A minibinder for a RusA family endodeoxyribonuclease

The binder covers a surface made of a helix, neighbouring strands and loops, where nonpolar patches lie among charged side chains. This surface belongs to the target, a RusA family crossover junction endodeoxyribonuclease from Paracoccaceae.

Target sequence: MMFEVPGKPVPKARPRLGRNGSVYTPATTTAFEKTVARYAKAAGVKPASGPISLEIVSEFSIPKTWTKARKSNANGQPHMCRPDLDNLTKSVLDGLNGIAFADDAQVYCVTHRKIRSADCGPGRTIVRIIE

Starting binder, 63 residues: GEDEMDALLTEEDWVEVDEEVLQSVFRTAARASTLEDRLRAQREGFRKIRRRMYLRKKARLAA

A model of the two together, with the target as the first chain:
Amino acid sequence: MMFEVPGKPVPKARPRLGRNGSVYTPATTTAFEKTVARYAKAAGVKPASGPISLEIVSEFSIPKTWTKARKSNANGQPHMCRPDLDNLTKSVLDGLNGIAFADDAQVYCVTHRKIRSADCGPGRTIVRIIE
Amino acid sequence: GEDEMDALLTEEDWVEVDEEVLQSVFRTAARASTLEDRLRAQREGFRKIRRRMYLRKKARLAA
Repeated sequence: MMFEVPGKPVPKARPRLGRNGSVYTPATTTAFEKTVARYAKAAGVKPASGPISLEIVSEFSIPKTWTKARKSNANGQPHMCRPDLDNLTKSVLDGLNGIAFADDAQVYCVTHRKIRSADCGPGRTIVRIIE
Repeated sequence: GEDEMDALLTEEDWVEVDEEVLQSVFRTAARASTLEDRLRAQREGFRKIRRRMYLRKKARLAA
């Protein structure tokens, strides 16, 4: 099963303390995780009963302010800036929890790359679920 | 253009895309015979959704 999640990739943020004493996750992180879940469901993803492997590609737009030469060299190349890869993986896994798997212990392998792309709009995330 | 869409649209807009519209994109893409063609069809469907969301949101803010 392979599907795209549109939008800028968003990393897992630490929960924050609200001014009323509540604990909350920033709205952008919550929205991204919901988008992952909704788009996985719409693509036909169902919870696996056994072990699963994930292949994830996070695509980031190339800054428009970069020189023409720098933009050309960046396409398809590693994204070497924040957000950190591990936090991107966490946000995708949290979005898939209860959608692709009931227990994240079922996930025994994750391959995750983050790259610059000339043709991703504001960004996108490609997810492949291998049972 | 693209800059205006990037500035106006947020992740909250993507999470609120109508379920029937979203399912239609994935149903259409599922007709493709290869994974590459399926992803390309999904991308085209999402480009259309992004443009429609932008135009609708821009119209609401102008009203």

Binder helices 2 and 3 lie along the target helix bearing K34, R38 and Y39. Helix 4 crosses the target strands around E4, and helix 1 reaches target K64. All structures and binding changes here are computed for each variant, not measured. Each step changes binder residues in the working design, the best so far.

1. F26Y/R43P ranks far lower than the start. F26 in helix 3 rests against target Y39, A42 and A43, while R43 in helix 4 forms a salt bridge with target E4. The variant has no reliable placement. Proline probably disrupts helix 4, though this step cannot separate the changes.

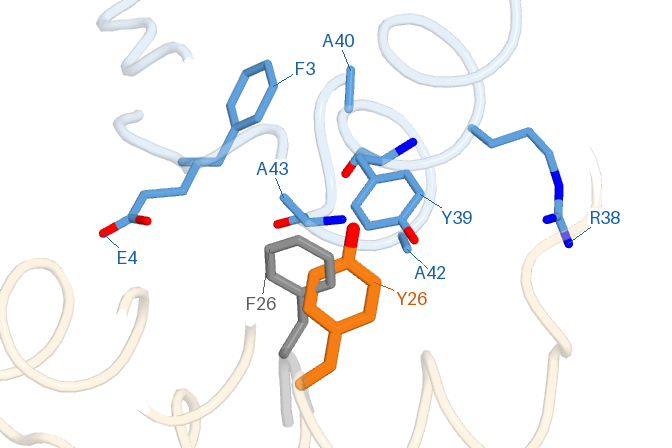
F26Y overlaid on the earlier pose, with the old side chain gray, the new one orange and target residues, including Y39, A42 and A43, blue. Each close-up shows one of several predicted models, with close polar atoms joined by dashes; the description keeps to bonds found in a majority of the models.

2. With E11M, computed binding goes up sharply, and this becomes the working design. The helix 2 glutamate touches target V10 and hydrogen-bonds to the K8 backbone. Methionine instead settles against target G7, A31, F32 and T35, a largely nonpolar patch that likely suits a flexible, uncharged side chain. Binder E12 also gains contact with target A31.

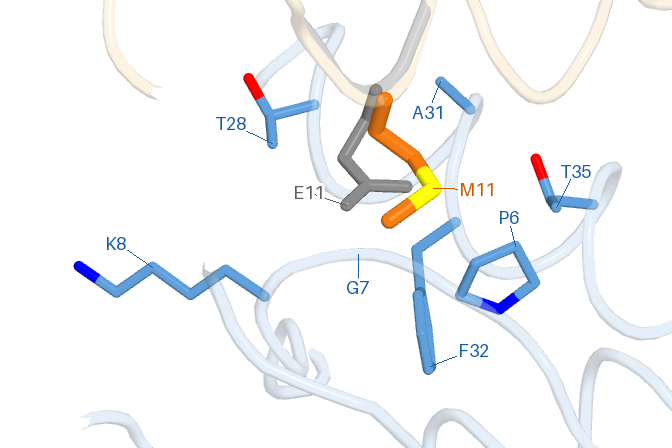
E11M beside target G7, A31, F32 and T35.

3. E16K is predicted to be very damaging. E16 in helix 2 only grazes target R38, yet the lysine variant cannot be placed with confidence. So slight a contact explains little, although repulsion from target K34 and R38 is plausible.

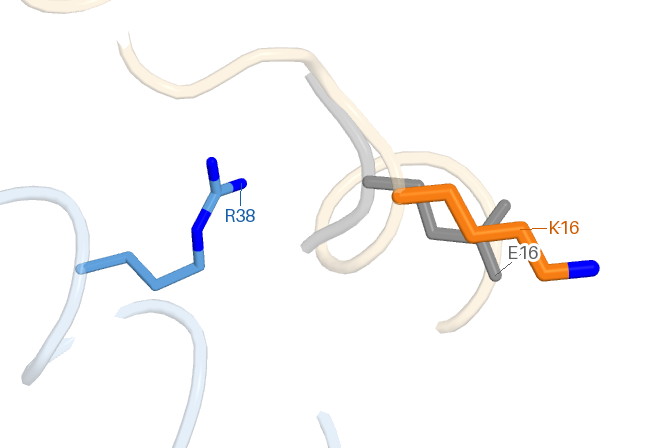
E16K overlaid on the earlier pose, near target R38.

4. Computed binding goes down steeply with F26N/R43D, and the binder's position becomes uncertain. Asparagine removes the ring lying against target F3, Y39, A42 and A43. Aspartate replaces the salt bridge partner of target E4 with a like charge. Either could be responsible.

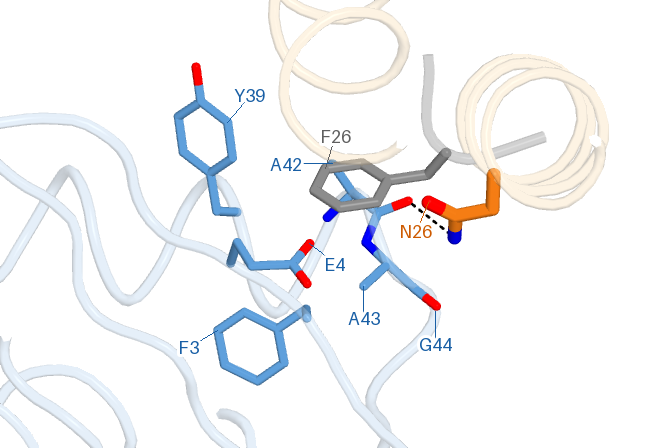
F26N with target F3, Y39, A42 and A43.

5. V15W/E19Q ranks far lower. In helix 2, tryptophan keeps valine's contacts with target K34 and T35 and its backbone hydrogen bond to R38. In helix 3, glutamine reduces a salt bridge with target R38 to a hydrogen bond. The lost charge or the added bulk may be the cost.

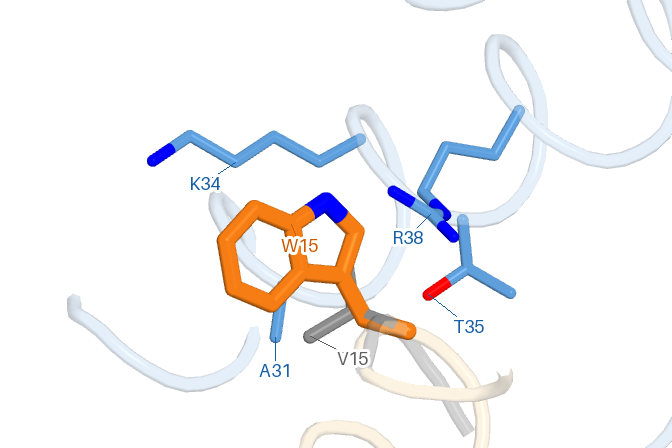
V15W beside target K34, T35 and R38.

6. L39D/F46K is predicted to do severe damage. In helix 4, L39 touches target M2 and I126, and F46 lies against target E4, P6 and Y39. No dependable complex emerges after the changes, perhaps because burying charges at these sites is costly.

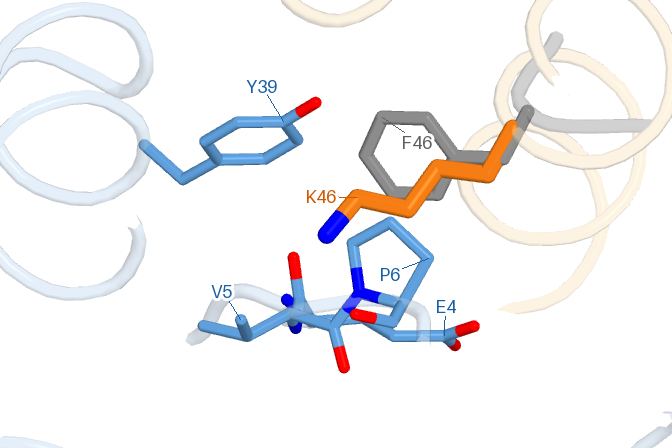
F46K overlaid on the earlier pose, near target E4, P6 and Y39.

7. For D3N/D6S, computed binding drops a long way. In helix 1, D3 forms a salt bridge with target K64, and D6 touches target P122. The variant's placement is unresolved, and weaker attraction to that lysine is a possible cause.

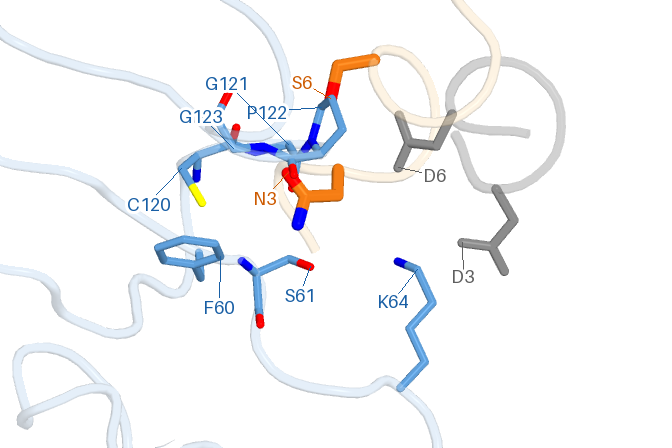
D3N/D6S overlaid on the earlier pose, near target K64 and P122.

8. M11W/F46S falls far down the ranking. Tryptophan spreads over more of the target, adding V5, P6, V10 and T28 while losing A31. Serine touches target P6 and hydrogen-bonds to Y39, but lacks phenylalanine's broad nonpolar face. That loss may outweigh the new contacts, or tryptophan itself may fit poorly.

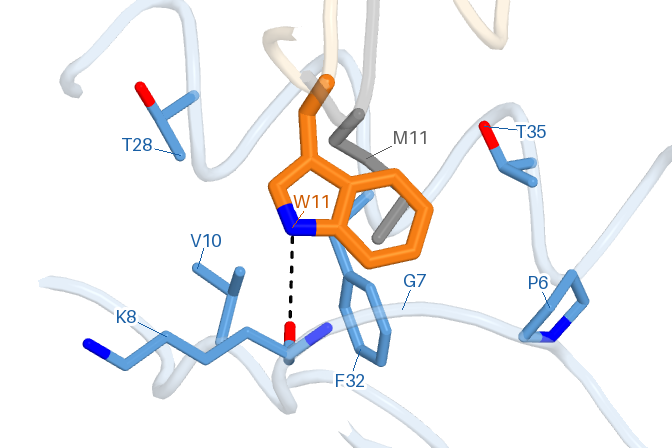
M11W among target P6, V10, T28 and F32.

9. M11Y/F26L also ranks far lower, and its new contacts cannot be trusted. Rigid tyrosine may not follow methionine's path beside target F32, and leucine may cover target Y39 and A42 less well than phenylalanine does.

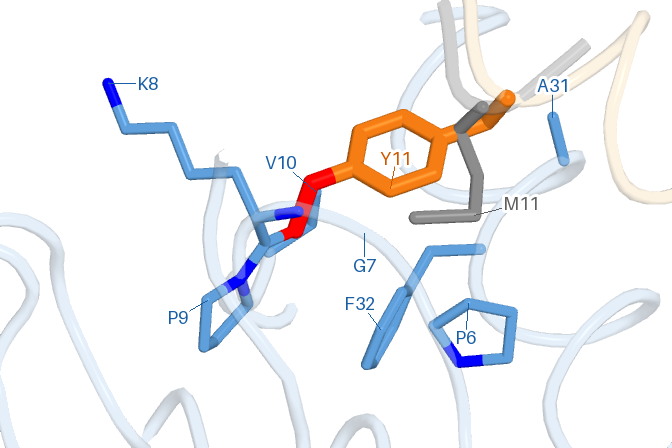
M11Y near target G7, A31 and F32.

10. V15A/F46L is predicted to be tolerated, ranking about level, and is not carried forward. Alanine retains the contact with target K34 and the backbone bond to R38. Leucine meets target E4, P6 and Y39 as phenylalanine does, suggesting that position 46 can do without a ring.

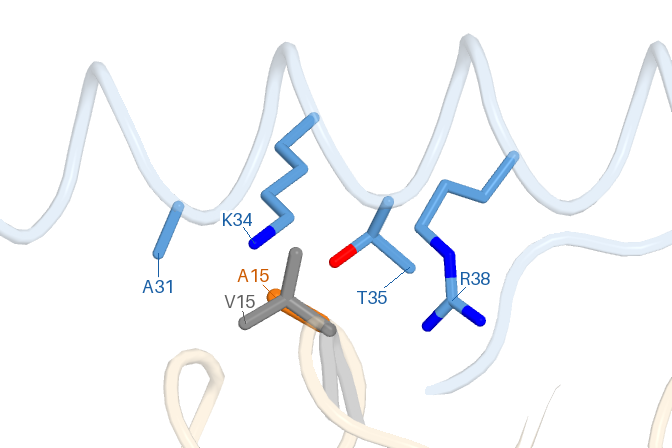
V15A beside target A31, K34, T35 and R38.

11. V15E/R43S leaves computed binding about unchanged, so the working design stays. Glutamate loses valine's contact with target T35 but keeps the backbone bond to R38. Serine hydrogen-bonds to target E4 and R124, replacing arginine's salt bridge to the former and its like-charge approach to the latter. The changes could be neutral or could offset each other.

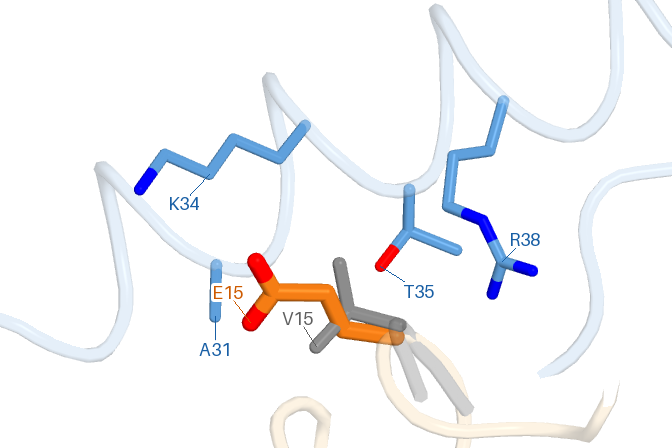
V15E near target K34, T35 and R38.

12. V15D/Q23R sends computed binding far down. Aspartate keeps the backbone bond to target R38 but loses the packing against K34 and T35. In helix 3, arginine leans on target A42, which glutamine only brushes. The lost packing and aspartate's low helix propensity are plausible causes, but arginine may contribute.

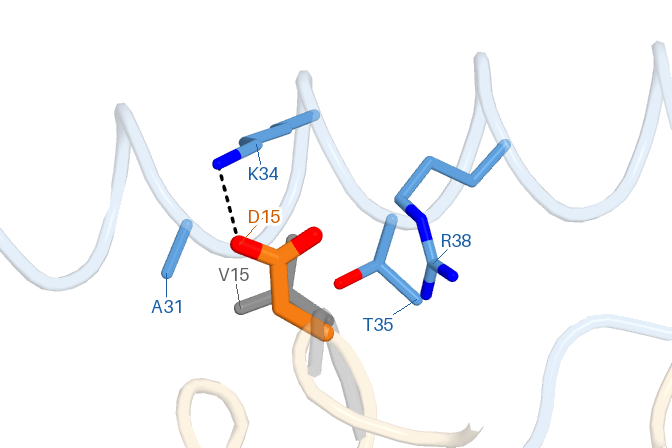
V15D with target K34, T35 and R38.

13. Q23K/F26Y ranks higher, and both changes join M11 in the working design. Lysine makes fuller contact with target A42 than glutamine does. Tyrosine keeps a ring against target Y39, A42 and A43 and adds a hydrogen bond to the E4 backbone. Either change may supply the gain, and the result points to proline as the likelier problem in step 1.

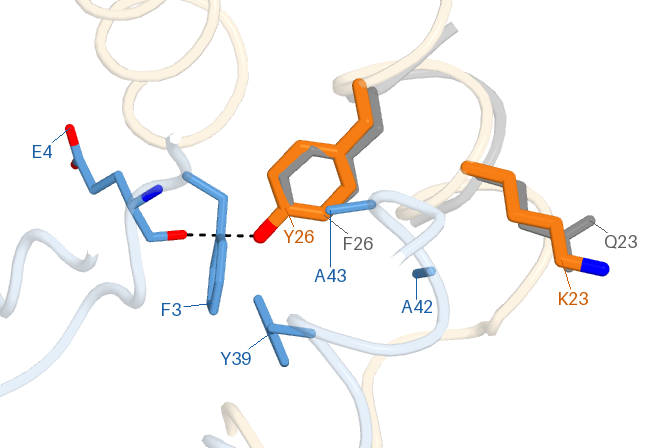
Q23K/F26Y beside target E4, Y39, A42 and A43.

14. L22Q/R47K is predicted to be highly damaging, leaving no convincing bound arrangement. L22 in helix 3 lies against target Y39 and A42, where polar glutamine may fit poorly. R47 in helix 4 forms a salt bridge with target D119, which the shorter lysine might not maintain.

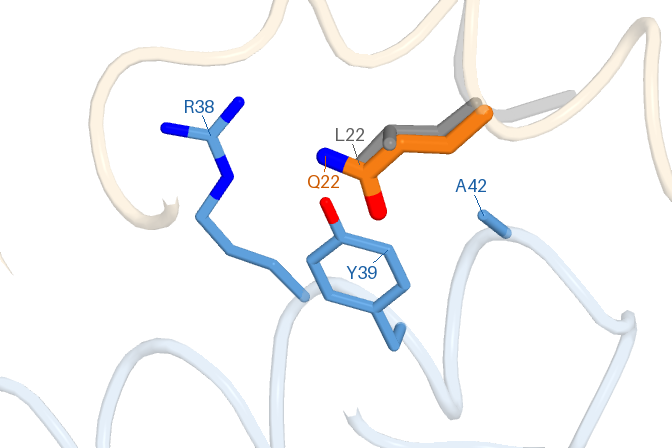
L22Q near target R38, Y39 and A42.

15. V15R alone ranks far lower. Valine touches target K34 and bonds through its backbone to target R38, whereas the arginine variant has no reliable position. A positive charge beside those two basic residues is probably repelled.

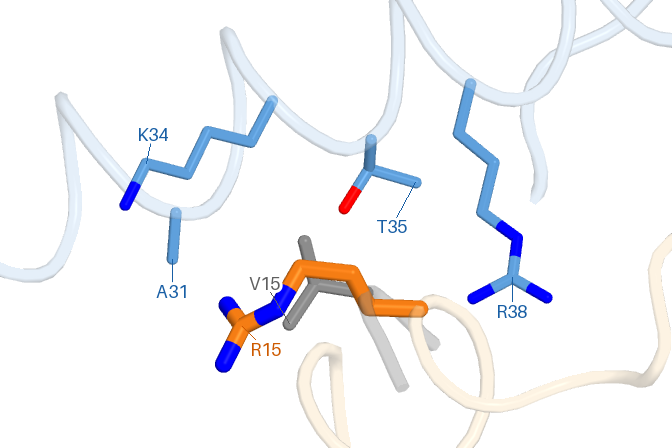
V15R beside target K34 and R38.

16. Computed binding goes down with L39R. Leucine's contact with target I126 gives way to arginine's with target M2, and binder W14 loses its packing against target Y39. These strands seem to favor a nonpolar partner, which also fits step 6.

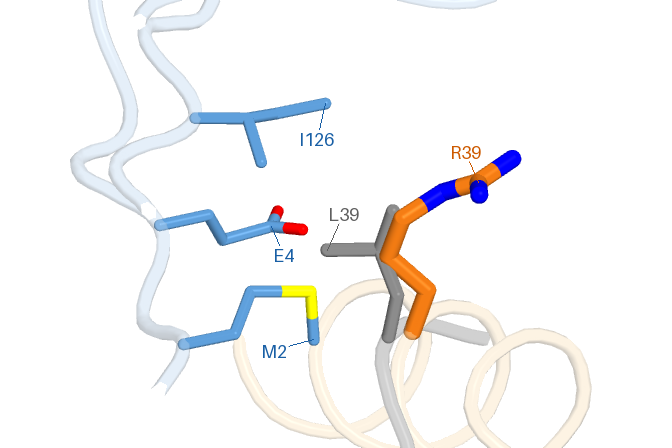
L39R with target M2, E4 and I126.

17. R43S/G45A is predicted to be advantageous, and both changes are kept. Serine removes a positive charge near target R124 and hydrogen-bonds to target E4 and R124. Neither glycine nor alanine at 45 makes lasting target contact, but alanine may steady helix 4. Serine brings no net gain alongside V15E in step 11, so the credit remains unassigned.

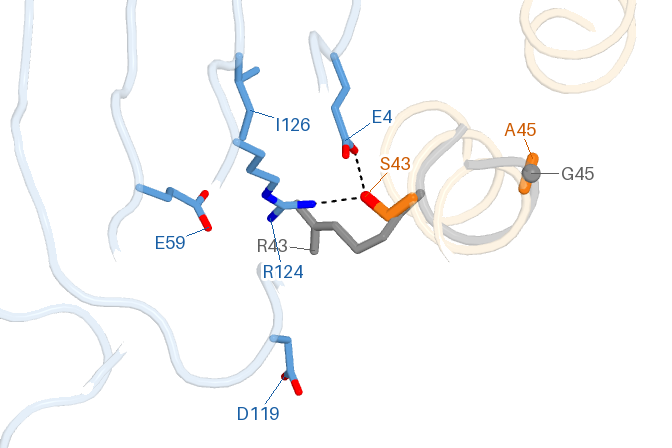
R43S/G45A with target E4, D119, R124 and I126.

The best design overall carries E11M/Q23K/F26Y/R43S/G45A, ranks far higher than the start and has a confidently predicted interface.

Final sequence: GEDEMDALLTMEDWVEVDEEVLKSVYRTAARASTLEDRLRAQSEAFRKIRRRMYLRKKARLAA

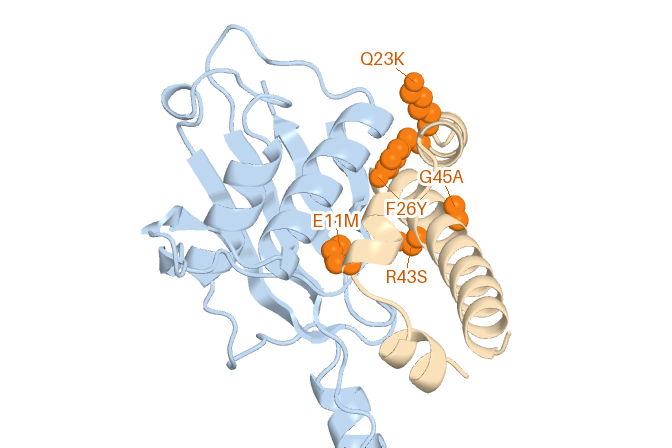
The whole final complex, with the target pale blue, the binder pale orange and side chains that differ from the start as orange spheres.

The predictions favor a binder that covers this target's nonpolar patches. The clearest case is methionine at 11, against target A31, F32 and T35. Binder W14, L22, Y26 and F46 surround target Y39, with leucine apparently tolerated at 46, while binder L39 covers target M2 and I126. Lysine at 23 with tyrosine at 26 is favored as a pair, as is serine at 43 with alanine at 45.

Around this core, the predictions favor keeping binder E16 near target R38 and, less certainly, the acidic D3, D6 and E19. Position 15 bonds through its backbone and accepts valine or, in the pairs tried, alanine or glutamate. The predictions argue against positive charge at 15, 16 or 39. On the weaker evidence of paired changes, they also discourage proline within helix 4 and polar, nonaromatic replacements at 22, 26 or 46.